The target is a NIPSNAP family protein from the Terrabacteria group.

Target sequence: MQYEIRTYTLADQTATKQYFEVNWSRHIESLKKFQIEVESVFLALENCQVIAICTYPDEVDVLAADKAYMESEEFRSDMKGFSMQAIINVTSAIVKKLK

Starting antibody Fv, numbered sequentially along each chain: VH: QVQLVQSGAEVKKPGSSVKVSCKASGGTYRLGRIGWVRQAPGQGLEWVGSVITEFGAANYARKFQGRVTITADKSSNIAYMELTSLRFEDTAVYYCARLNFFPNKKINPKQIQDLNVWGQGTTVTVSS VL: QSALTQPPSASGSPGQSVTISCTGTYNDDGGSNFLSWYQQHAGKVPKLMIFEVNKRASGVPDRFSGSKSGNTASLTVSGLQAEDEADYYCSSTGEDGPLFVFGGGTKLTVL

Predicted complex (target, then binder):
Amino acid sequence: MQYEIRTYTLADQTATKQYFEVNWSRHIESLKKFQIEVESVFLALENCQVIAICTYPDEVDVLAADKAYMESEEFRSDMKGFSMQAIINVTSAIVKKLK
Amino acid sequence: QVQLVQSGAEVKKPGSSVKVSCKASGGTYRLGRIGWVRQAPGQGLEWVGSVITEFGAANYARKFQGRVTITADKSSNIAYMELTSLRFEDTAVYYCARLNFFPNKKINPKQIQDLNVWGQGTTVTVSS
Amino acid sequence: QSALTQPPSASGSPGQSVTISCTGTYNDDGGSNFLSWYQQHAGKVPKLMIFEVNKRASGVPDRFSGSKSGNTASLTVSGLQAEDEADYYCSSTGEDGPLFVFGGGTKLTVL
């Protein structure tokens, strides 16, 4: 199992809350079709960040799986009504889970 | 432990174009925002622009608007900077660098940014 | 115009302290904590030394320190060593997101 922590930095608190509550609820369901499971999604309480923990099967090419999602109708539908310009940065780290 | 490796030196004629690549490695699936900085011989650092590698959303310094295109190929973790209609004054070393964001807890939640990982630089020489 | 002004040069003898100024550290949004310092040795890539005005980047010796008063930020190099001879750039970010502004640079000579 490959674990990834994704950190999304948003332009303001309104966009952060919308991305967390609405768009990530959609992402969770759609990502399953692309071999990407979402373990948890967090809203940072003190800044404009959303944090997602995603998992991929060991044999999956993570970049290829994510590109397939980003090019899909599911992604376009999941992002409907949300301005991509409100996302100012996206980073990730490969991590090991203790438990 | 992100490392940025840039494409090799280029010699170009005035009026042509150059495309410099910046490949990231080091165990991350999402690079974040990659910026481009140039430095003409004997001169200071000059901001060119940046791209969010995840979405391909780019911003350009006013000086370069209309001549620069900054892109990314997410599947290979490569960012590109293309500069067109080259002039003699475009002779410079072009660096890519990763922007780092530090959340601000105050009223303005915009992130503090710095350039903490740099590529080795790509020398572009424009000569006739 | 969001310009950052640095003296073109500075110098000091080994063991002394040198301070490099950077004036105009405000952005259009008034972000006084959005200032960094970079070191560049001749022929080398720039290296981040100080971020958020006064925080040292990883591996940077504590003889490098940053401060700010009003619209002027300062980089102080104490206990000057030969290897500190380099160009130093301040930078800040604009209100329009990830737009950087660099100072003109200061050439530090170790006498």
């Amino acid at each position: 199992m490959q674990y990834e922590i994704r950190t999304y930095t948003l332009a303001d608190q309104t966009a952060t809350k919308q991305y967390f509550e609405v768009n990530w609820s959609r992402h969770i369901e759609s990502l399953k079709k692309f071999q990407i499971e979402v373990e948890s999604v967090f809203l940072a309480l003190e800044n404009c960040q959303v944090i997602a923990i995603c998992t991929y099967p060991d044999e999956v090419d993570v970049l290829a799986a994510d590109k397939a999602y980003m090019e899909s109708e599911e992604f376009r539908s999941d992002m409907k009504g949300f301005s991509m310009q409100a996302i100012i940065n996206v980073t990730s780290a490969i991590v090991k889970k203790l438990k | 432990q992100v490392q940025l490796v840039q494409s090799g030196a280029e010699v170009k004629k005035p009026g042509s174009s150059v495309k410099v690549s910046c490949k990231a490695s080091g165990g991350t699936y999402r690079l974040g925002r990659i910026g481009w900085v140039r430095q003409a011989p004997g001169q200071g650092l000059e901001w060119v622009g940046s791209v969010i590698t995840e979405f391909g959303a780019a911003n350009y310094a006013r000086k370069f608007q209309g001549r620069v295109t900054i892109t990314a190929d997410k599947s290979s973790n490569i960012a590109y900077m293309e500069l067109t209609s080259l002039r003699f004054e475009d002779t410079a070393v072009y660096y890519c660098a990763r922007l780092n964001f530090f959340p601000n807890k105050k009223i303005n939640p915009k992130q503090i940014q710095d350039l903490n990982v740099w590529g080795q630089g790509t020398t572009v020489t424009v000569s006739s | 115009q969001s310009a950052l002004t640095q003296p073109p040069s500075a110098s000091g003898s080994p063991g002394q302290s040198v301070t490099i100024s950077c004036t105009g550290t405000y952005n259009d949004d008034g972000g006084s904590n959005f200032l960094s310092w970079y070191q560049q040795h001749a022929g080398k890539v720039p290296k981040l030394m100080i971020f958020e005005v006064n925080k040292r980047a990883s591996g940077v010796p504590d003889r490098f320190s940053g401060s700010k008063s009003g619209n002027t930020a300062s980089l102080t190099v104490s206990g000057l060593q030969a290897e500190d001879e380099a160009d130093y750039y301040c930078s800040s970010t604009g209100e329009d997101g990830p737009l950087f502004v660099f100072g003109g640079g200061t050439k530090l000579t170790v006498l």

Every structure and binding outcome here is a computed prediction, and nothing is measured.

## Round 1: VH Tyr29Arg, Glu54Phe

VH Tyr29, in CDR-H1, rests against target Val62, Leu63 and Ile94. VH Glu54, in CDR-H2, touches target Met70 and Val90 and lies near the like-charged Asp66. With Tyr29Arg and Glu54Phe, the design is predicted to bind more tightly and becomes the running best.

Arg29 only grazes target Ser92, while Phe54 contacts target Arg6, Met70 and Val90. Removing a charge repulsion and covering nonpolar surface probably helps, although the two edits are not tested separately.

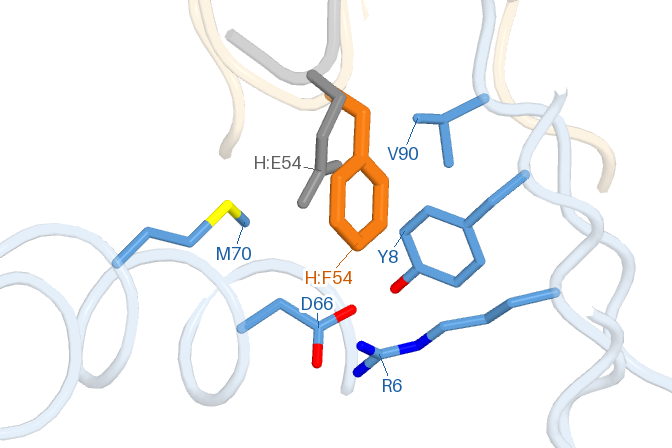
VH Glu54Phe near target Arg6, Asp66, Met70 and Val90, with the old side chain gray, the new one orange and target residues blue. In every panel, a dashed line is a polar contact in that particular model; the text follows the consensus of the predictions, so the two can differ.

## Round 2: VH Gln111Tyr

Gln111Tyr replaces a CDR-H3 residue that has no stable contact with the target. Predicted binding is improved, and the edit is carried forward.

Tyr111 makes no stable contact in this model either. VH Arg29 gains target Leu63, while VH Pro109 and Lys110 lose target Ala11 and Ile88, respectively. These changes do not explain the gain.

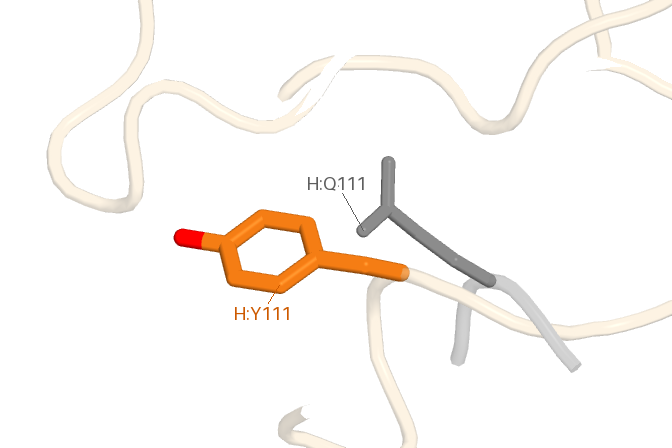
VH Gln111Tyr, with no target residue near enough to draw.

## Round 3: VH Arg30Tyr, Gly32Pro, Ile52Phe, Lys105Phe

In CDR-H1, Arg30 contacts target Leu63 and Ser92, and Gly32 skims the target strand from Asn89 to Thr91. Ile52 in CDR-H2 meets target Ile87 and Val90, and Lys105 in CDR-H3 forms a salt bridge with target Glu46. Replacing all four is predicted to diminish binding greatly, so the running best stands.

The variant has no reliable bound structure. Proline removes a backbone NH beside the strand, and the aromatics add bulk and remove two charges, but no single cause can be identified.

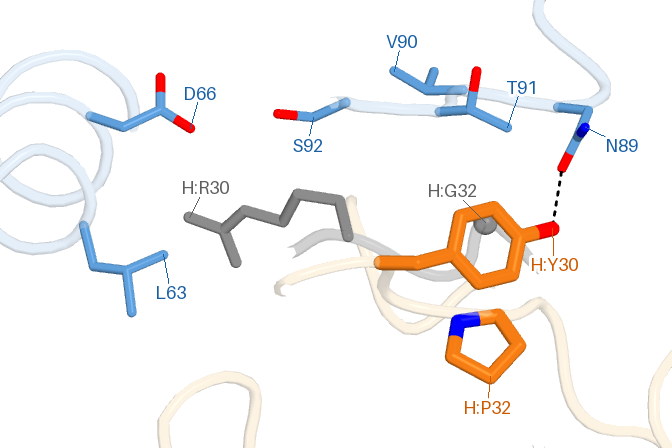
VH Arg30Tyr and Gly32Pro with target Leu63, Asp66 and Asn89 to Ser92.

## Round 4: VH Gly32Lys

Gly32Lys puts a long, charged side chain where glycine lightly touches target Asn89, Val90 and Thr91. The variant is predicted to bind far more weakly and is dropped.

It cannot be placed on the target with confidence. A likely reason is that CDR-H1 approaches this strand too closely to leave room for lysine.

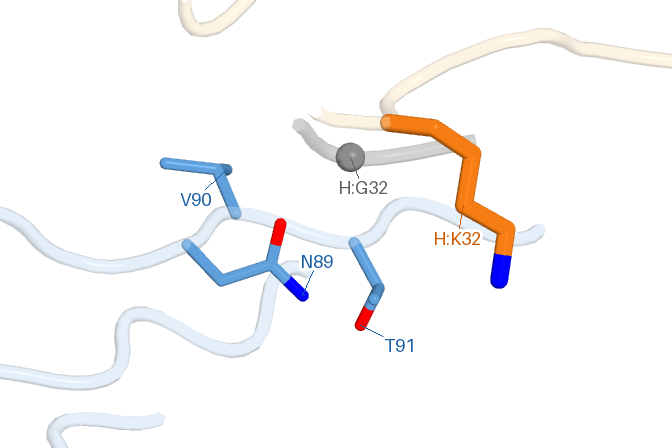
VH Gly32Lys beside target Asn89, Val90 and Thr91.

## Round 5: VH Leu99Gly

Leu99Gly removes a side chain at the base of CDR-H3 that just brushes target Asn89. Predicted binding is reduced, and leucine stays.

Gly99 has no lasting target contact, although VH Arg30 gains a hydrogen bond to target Ser92. With so little direct contact lost, the cost may come from a more flexible, less supported loop.

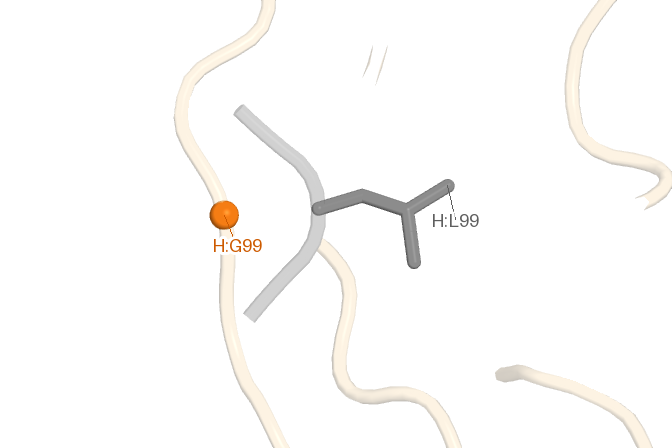
VH Leu99Gly, with no target residue within drawing range.

## Round 6: VH Gly32Arg

Gly32Arg again replaces the glycine alongside target Asn89 to Thr91. The edit is predicted to diminish binding and is not kept.

Arg32 only grazes target Asn89 and Thr91, and VH Arg29 loses target Leu63. VH Phe54 gains target Ser92, and VH framework Lys74 reaches target Leu63 and forms a salt bridge with Asp66. These additions apparently cannot offset a long side chain where a close backbone approach is preferred.

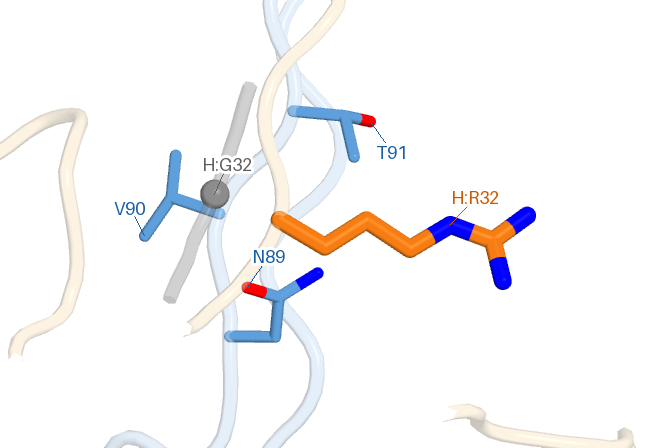
VH Gly32Arg beside target Asn89, Val90 and Thr91.

## Round 7: VH Phe54Trp

Phe54Trp enlarges the CDR-H2 ring that lies against target Arg6, Met70 and Val90. Predicted binding is essentially unchanged, so phenylalanine remains.

Trp54 keeps those partners and adds target Asp66 and Ser92. The site seems to accept either aromatic, with no evident benefit from the extra surface.

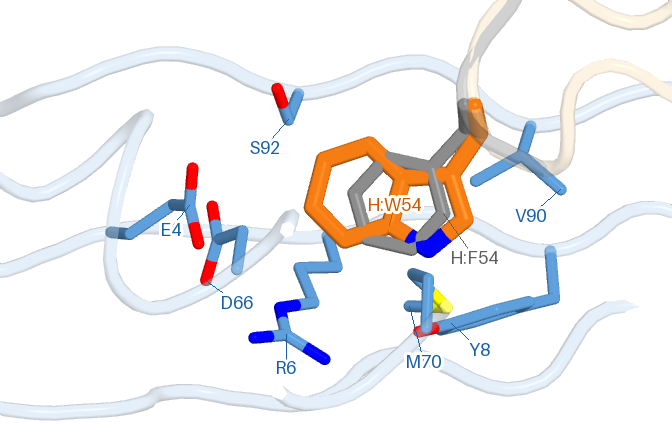
VH Phe54Trp among target Arg6, Asp66, Met70, Val90 and Ser92.

## Round 8: VH Ile52Glu, Lys105Gly

Ile52Glu introduces a charge where isoleucine contacts target Ile87 and Val90, and Lys105Gly removes the side chain paired with target Glu46. The variant is predicted to bind more weakly, and neither edit is retained.

Glu52 touches target Asn89 and Val90 and hydrogen bonds to the Val90 backbone, while Gly105 makes a backbone hydrogen bond with target Glu46. Among other shifts, VH Phe54 exchanges target Arg6 for Tyr8. The new bonds may not repay the lost salt bridge or the cost of placing a carboxylate on nonpolar surface.

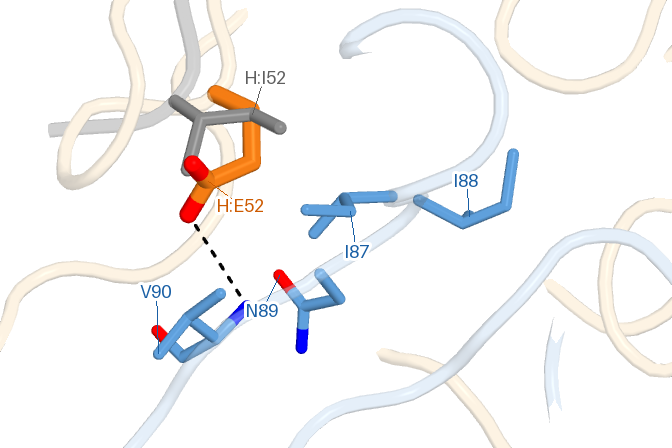
VH Ile52Glu next to target Ile87, Ile88, Asn89 and Val90.

## Round 9: VH Leu31Ile, Arg33Lys, Phe101Ala, Asn104Ser

In CDR-H1, Leu31 grazes target Thr91, and Arg33 hydrogen bonds with target Ile87, Ile88 and Asn89. In CDR-H3, Phe101 rests on target Thr9, and the Asn104 backbone bonds to target Asn47. Together the edits reduce predicted binding and are discarded.

Ile31 and Ser104 have no stable contacts, Lys33 loses the bond to target Ile87, and Ala101 touches target Asn89 instead of Thr9. Several small losses plausibly add up.

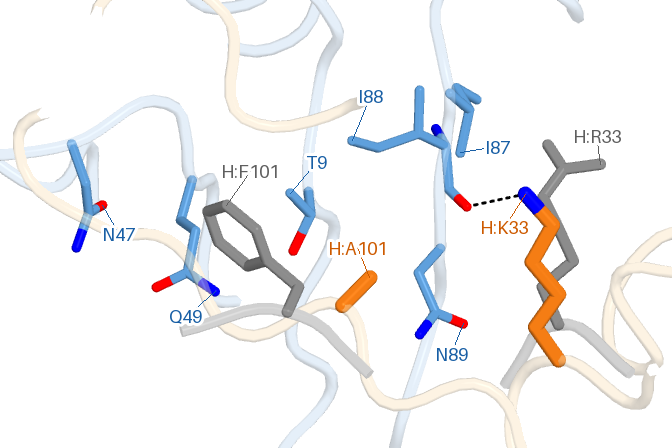
VH Arg33Lys and Phe101Ala with target Thr9, Asn47 and Ile87 to Asn89.

## Round 10: VH Ile52Arg, Phe55Thr

Both edits fall in CDR-H2, where Ile52 contacts target Ile87 and Val90, and Phe55 sits among target Tyr8, Met70, Phe75, Met84, Ile87 and Val90. Predicted binding is sharply reduced, leaving the running best in place.

No dependable bound arrangement emerges. Threonine probably underfills this hydrophobic pocket while arginine brings charge to its edge, and either could dominate.

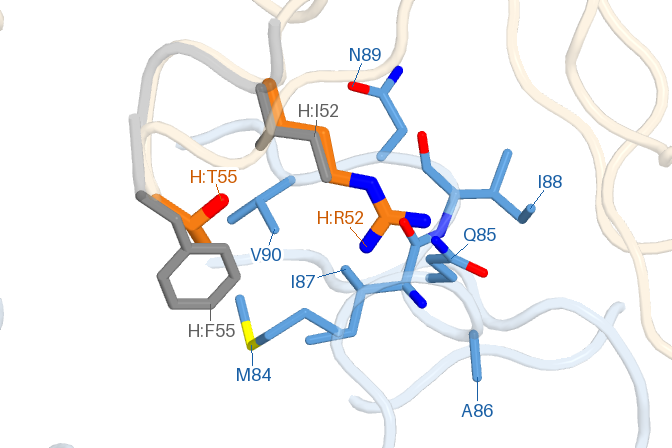
VH Phe55Thr and Ile52Arg, with the variant laid onto the earlier design's pose, near target Met84, Ile87 and Val90.

## Round 11: VH Arg29His, Pro103Tyr

In the running best, VH Arg29 lies against target Val62, Leu63 and Ile94, and Pro103 in CDR-H3 touches target Asn47. With both edits, the design is predicted to bind about as tightly as before, and neither is adopted.

His29 contacts target Ser92 and Ala93 instead, and Tyr103 still meets target Asn47. Both positions appear tolerant, though opposing effects could cancel.

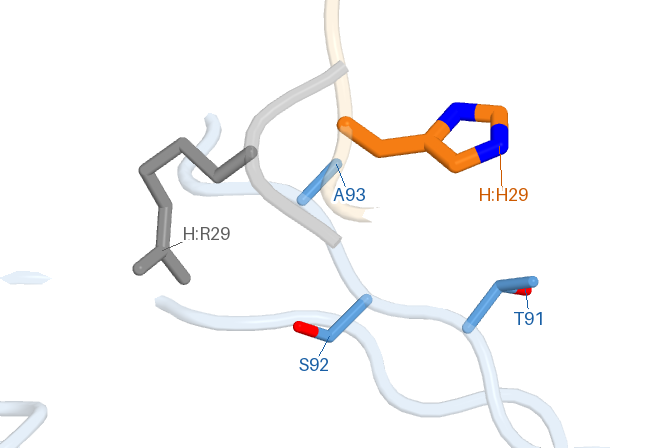
VH Arg29His, with the old binder laid onto the new pose, near target Thr91, Ser92 and Ala93.

## Round 12: VH Leu31Met

Leu31Met alters a CDR-H1 side chain in marginal contact with target Thr91. Predicted binding stays about the same, and the running best is retained.

Met31 finds no stable partner, and VH Arg30 no longer rests on target Ser92. Exchanging similar nonpolar residues probably matters little when neither engages the target much.

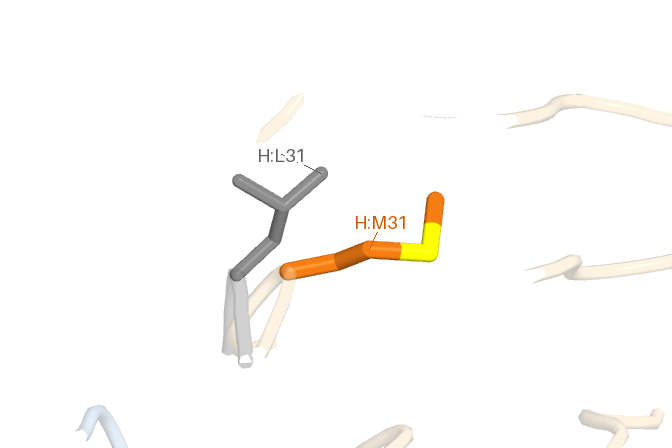
VH Leu31Met, with no target residue close enough to show.

## Round 13: VH Arg33Pro, Phe55Trp, Phe101Thr, Lys110Asp

VH Arg33 hydrogen bonds along target Ile87 to Asn89, and VH Phe55 fills the hydrophobic pocket. In CDR-H3, Phe101 and Lys110 touch target Thr9 and Ala11, respectively. The combination is predicted to bind much more weakly and is set aside.

The modelled complex is too uncertain to assign contacts. Proline cannot donate the hydrogen bonds that arginine does, and tryptophan may overfill the pocket, but the individual effects are unresolved.

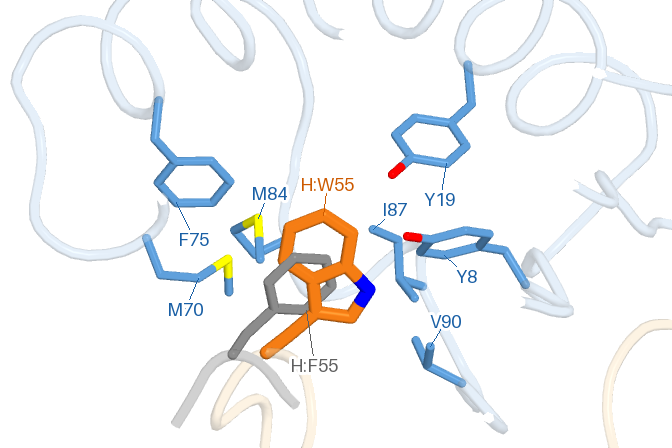
VH Phe55Trp among target Tyr8, Met70, Phe75, Met84, Ile87 and Val90.

## Round 14: VH Leu31Thr, Ile52Leu, Ala57Met, Pro109Gly

VH Leu31 brushes target Thr91. In CDR-H2, Ile52 contacts target Ile87 and Val90 and Ala57 just reaches target Met84, while Pro109 in CDR-H3 rests on target Thr9 and Cys48. The four edits are predicted to boost binding, and all enter the running best.

Leu52 adds target Asn89, and Met57 settles against target Met84. Thr31 and Gly109 have no stable contacts. VH Asn104 and Lys106 gain hydrogen bonds to target Asn47 and the Ala11 backbone, while VH Arg29 and Pro103 lose target Leu63 and Asn47. Fuller nonpolar packing and a readjusted CDR-H3 may both contribute.

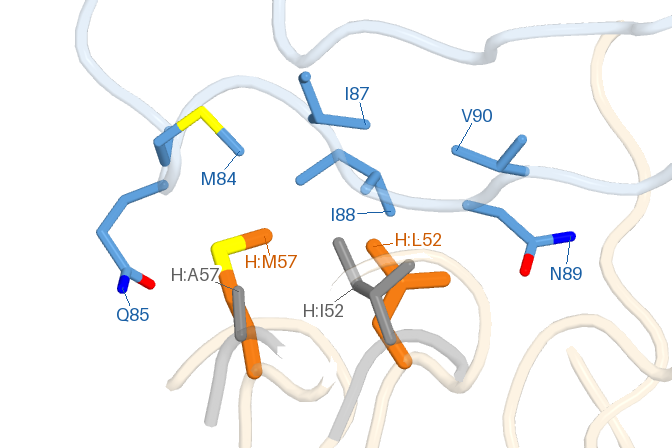
VH Ile52Leu and Ala57Met near target Met84, Ile87, Asn89 and Val90.

## Round 15: VH Ala58Gly

Ala58Gly trims a CDR-H2 residue with no persistent target contact. The design is predicted to bind more tightly and becomes the running best.

Gly58 also lacks such contact, but VH Thr31 now touches target Thr91 and hydrogen bonds to the Ser92 backbone, and VH Phe54 reaches target Ser92. The effect is probably indirect, with added backbone freedom letting the loops settle against the strand.

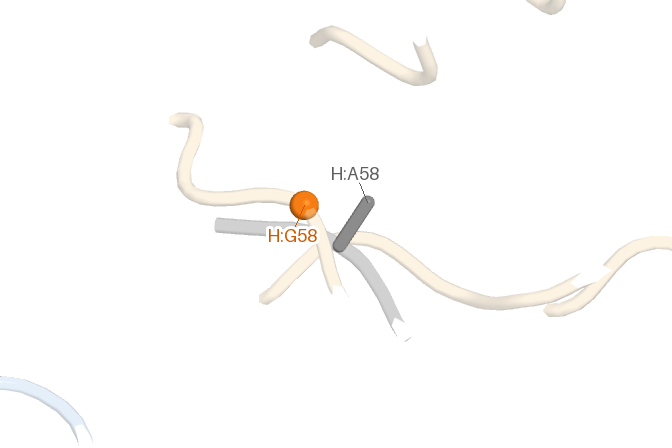
VH Ala58Gly, with no target residue near enough to draw.

## Round 16: VH Gly32Ala, Phe55Met, Phe101Thr, Tyr111Arg

VH Gly32 shares a backbone hydrogen bond with target Val90, and VH Phe55 occupies the pocket. VH Phe101 and Tyr111 both contact target Thr9 and Ile88, with the former also touching target Asn89 and the latter bonding to the target Leu10 backbone. Predicted binding is greatly reduced, and the edits are dropped.

The binder shifts on the target. Ala32 loses its contact, Met55 misses target Tyr8 and Ile87, and Thr101 keeps only target Ile88. Arg111 touches target Ile88 and bonds to the Gln85 backbone. VH Arg30 loses its salt bridge to target Glu4, while VH Lys74 gains one to target Asp66. Disrupted strand pairing and reduced aromatic packing are both plausible causes.

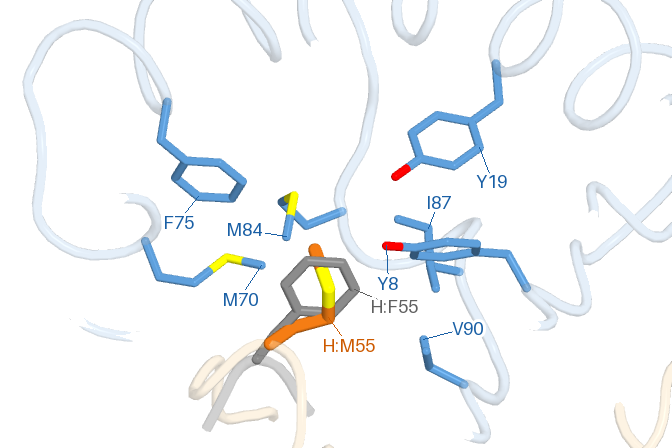
VH Phe55Met among target Tyr8, Met70, Phe75, Met84, Ile87 and Val90.

## The final design

The best design overall comes from round 15 and is predicted to bind far more tightly than the start. It carries VH Tyr29Arg, Leu31Thr, Ile52Leu, Glu54Phe, Ala57Met, Ala58Gly, Pro109Gly and Gln111Tyr, with VL unchanged.

Final sequence: VH: QVQLVQSGAEVKKPGSSVKVSCKASGGTRRTGRIGWVRQAPGQGLEWVGSVLTFFGMGNYARKFQGRVTITADKSSNIAYMELTSLRFEDTAVYYCARLNFFPNKKINGKYIQDLNVWGQGTTVTVSS VL: QSALTQPPSASGSPGQSVTISCTGTYNDDGGSNFLSWYQQHAGKVPKLMIFEVNKRASGVPDRFSGSKSGNTASLTVSGLQAEDEADYYCSSTGEDGPLFVFGGGTKLTVL

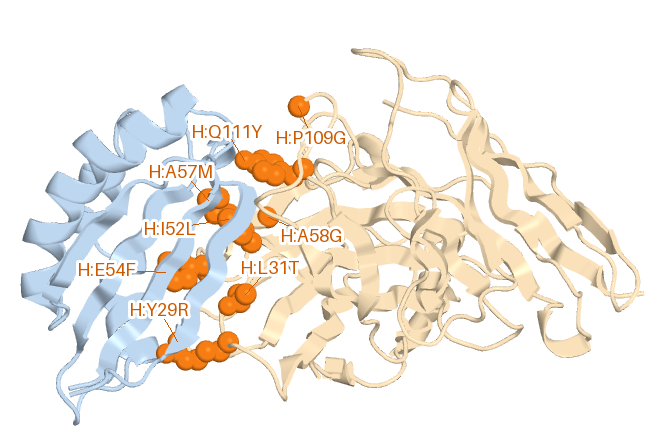
The final complex, with the target pale blue, the binder pale orange and side chains that differ from the start as orange spheres.

## What the target wants

VH carries the confidently modelled interface. Along target Ile88 to Ser92, the predictions favor a close-fitting CDR-H1, with Gly32 pairing backbone to backbone and Thr31 and Arg33 supplying hydrogen bonds. VH Arg30 adds salt bridges to target Glu4 and Asp66.

Around target Met70, Phe75, Met84, Ile87 and Val90, they favor a nonpolar CDR-H2: phenylalanine at 55, an aromatic at 54, an aliphatic residue at 52 and possibly methionine at 57, followed by glycine at 58. In CDR-H3, aromatics at 101 and 111 cover target Thr9 and Ile88, and Leu99 probably supports the loop.

The predictions argue most directly against long side chains at VH 32 and glycine at VH 99. Evidence from combined edits also disfavors charge at VH 52, an acid at VH 54, proline at VH 32 or 33, replacing VH Phe55 and shrinking VH Phe101.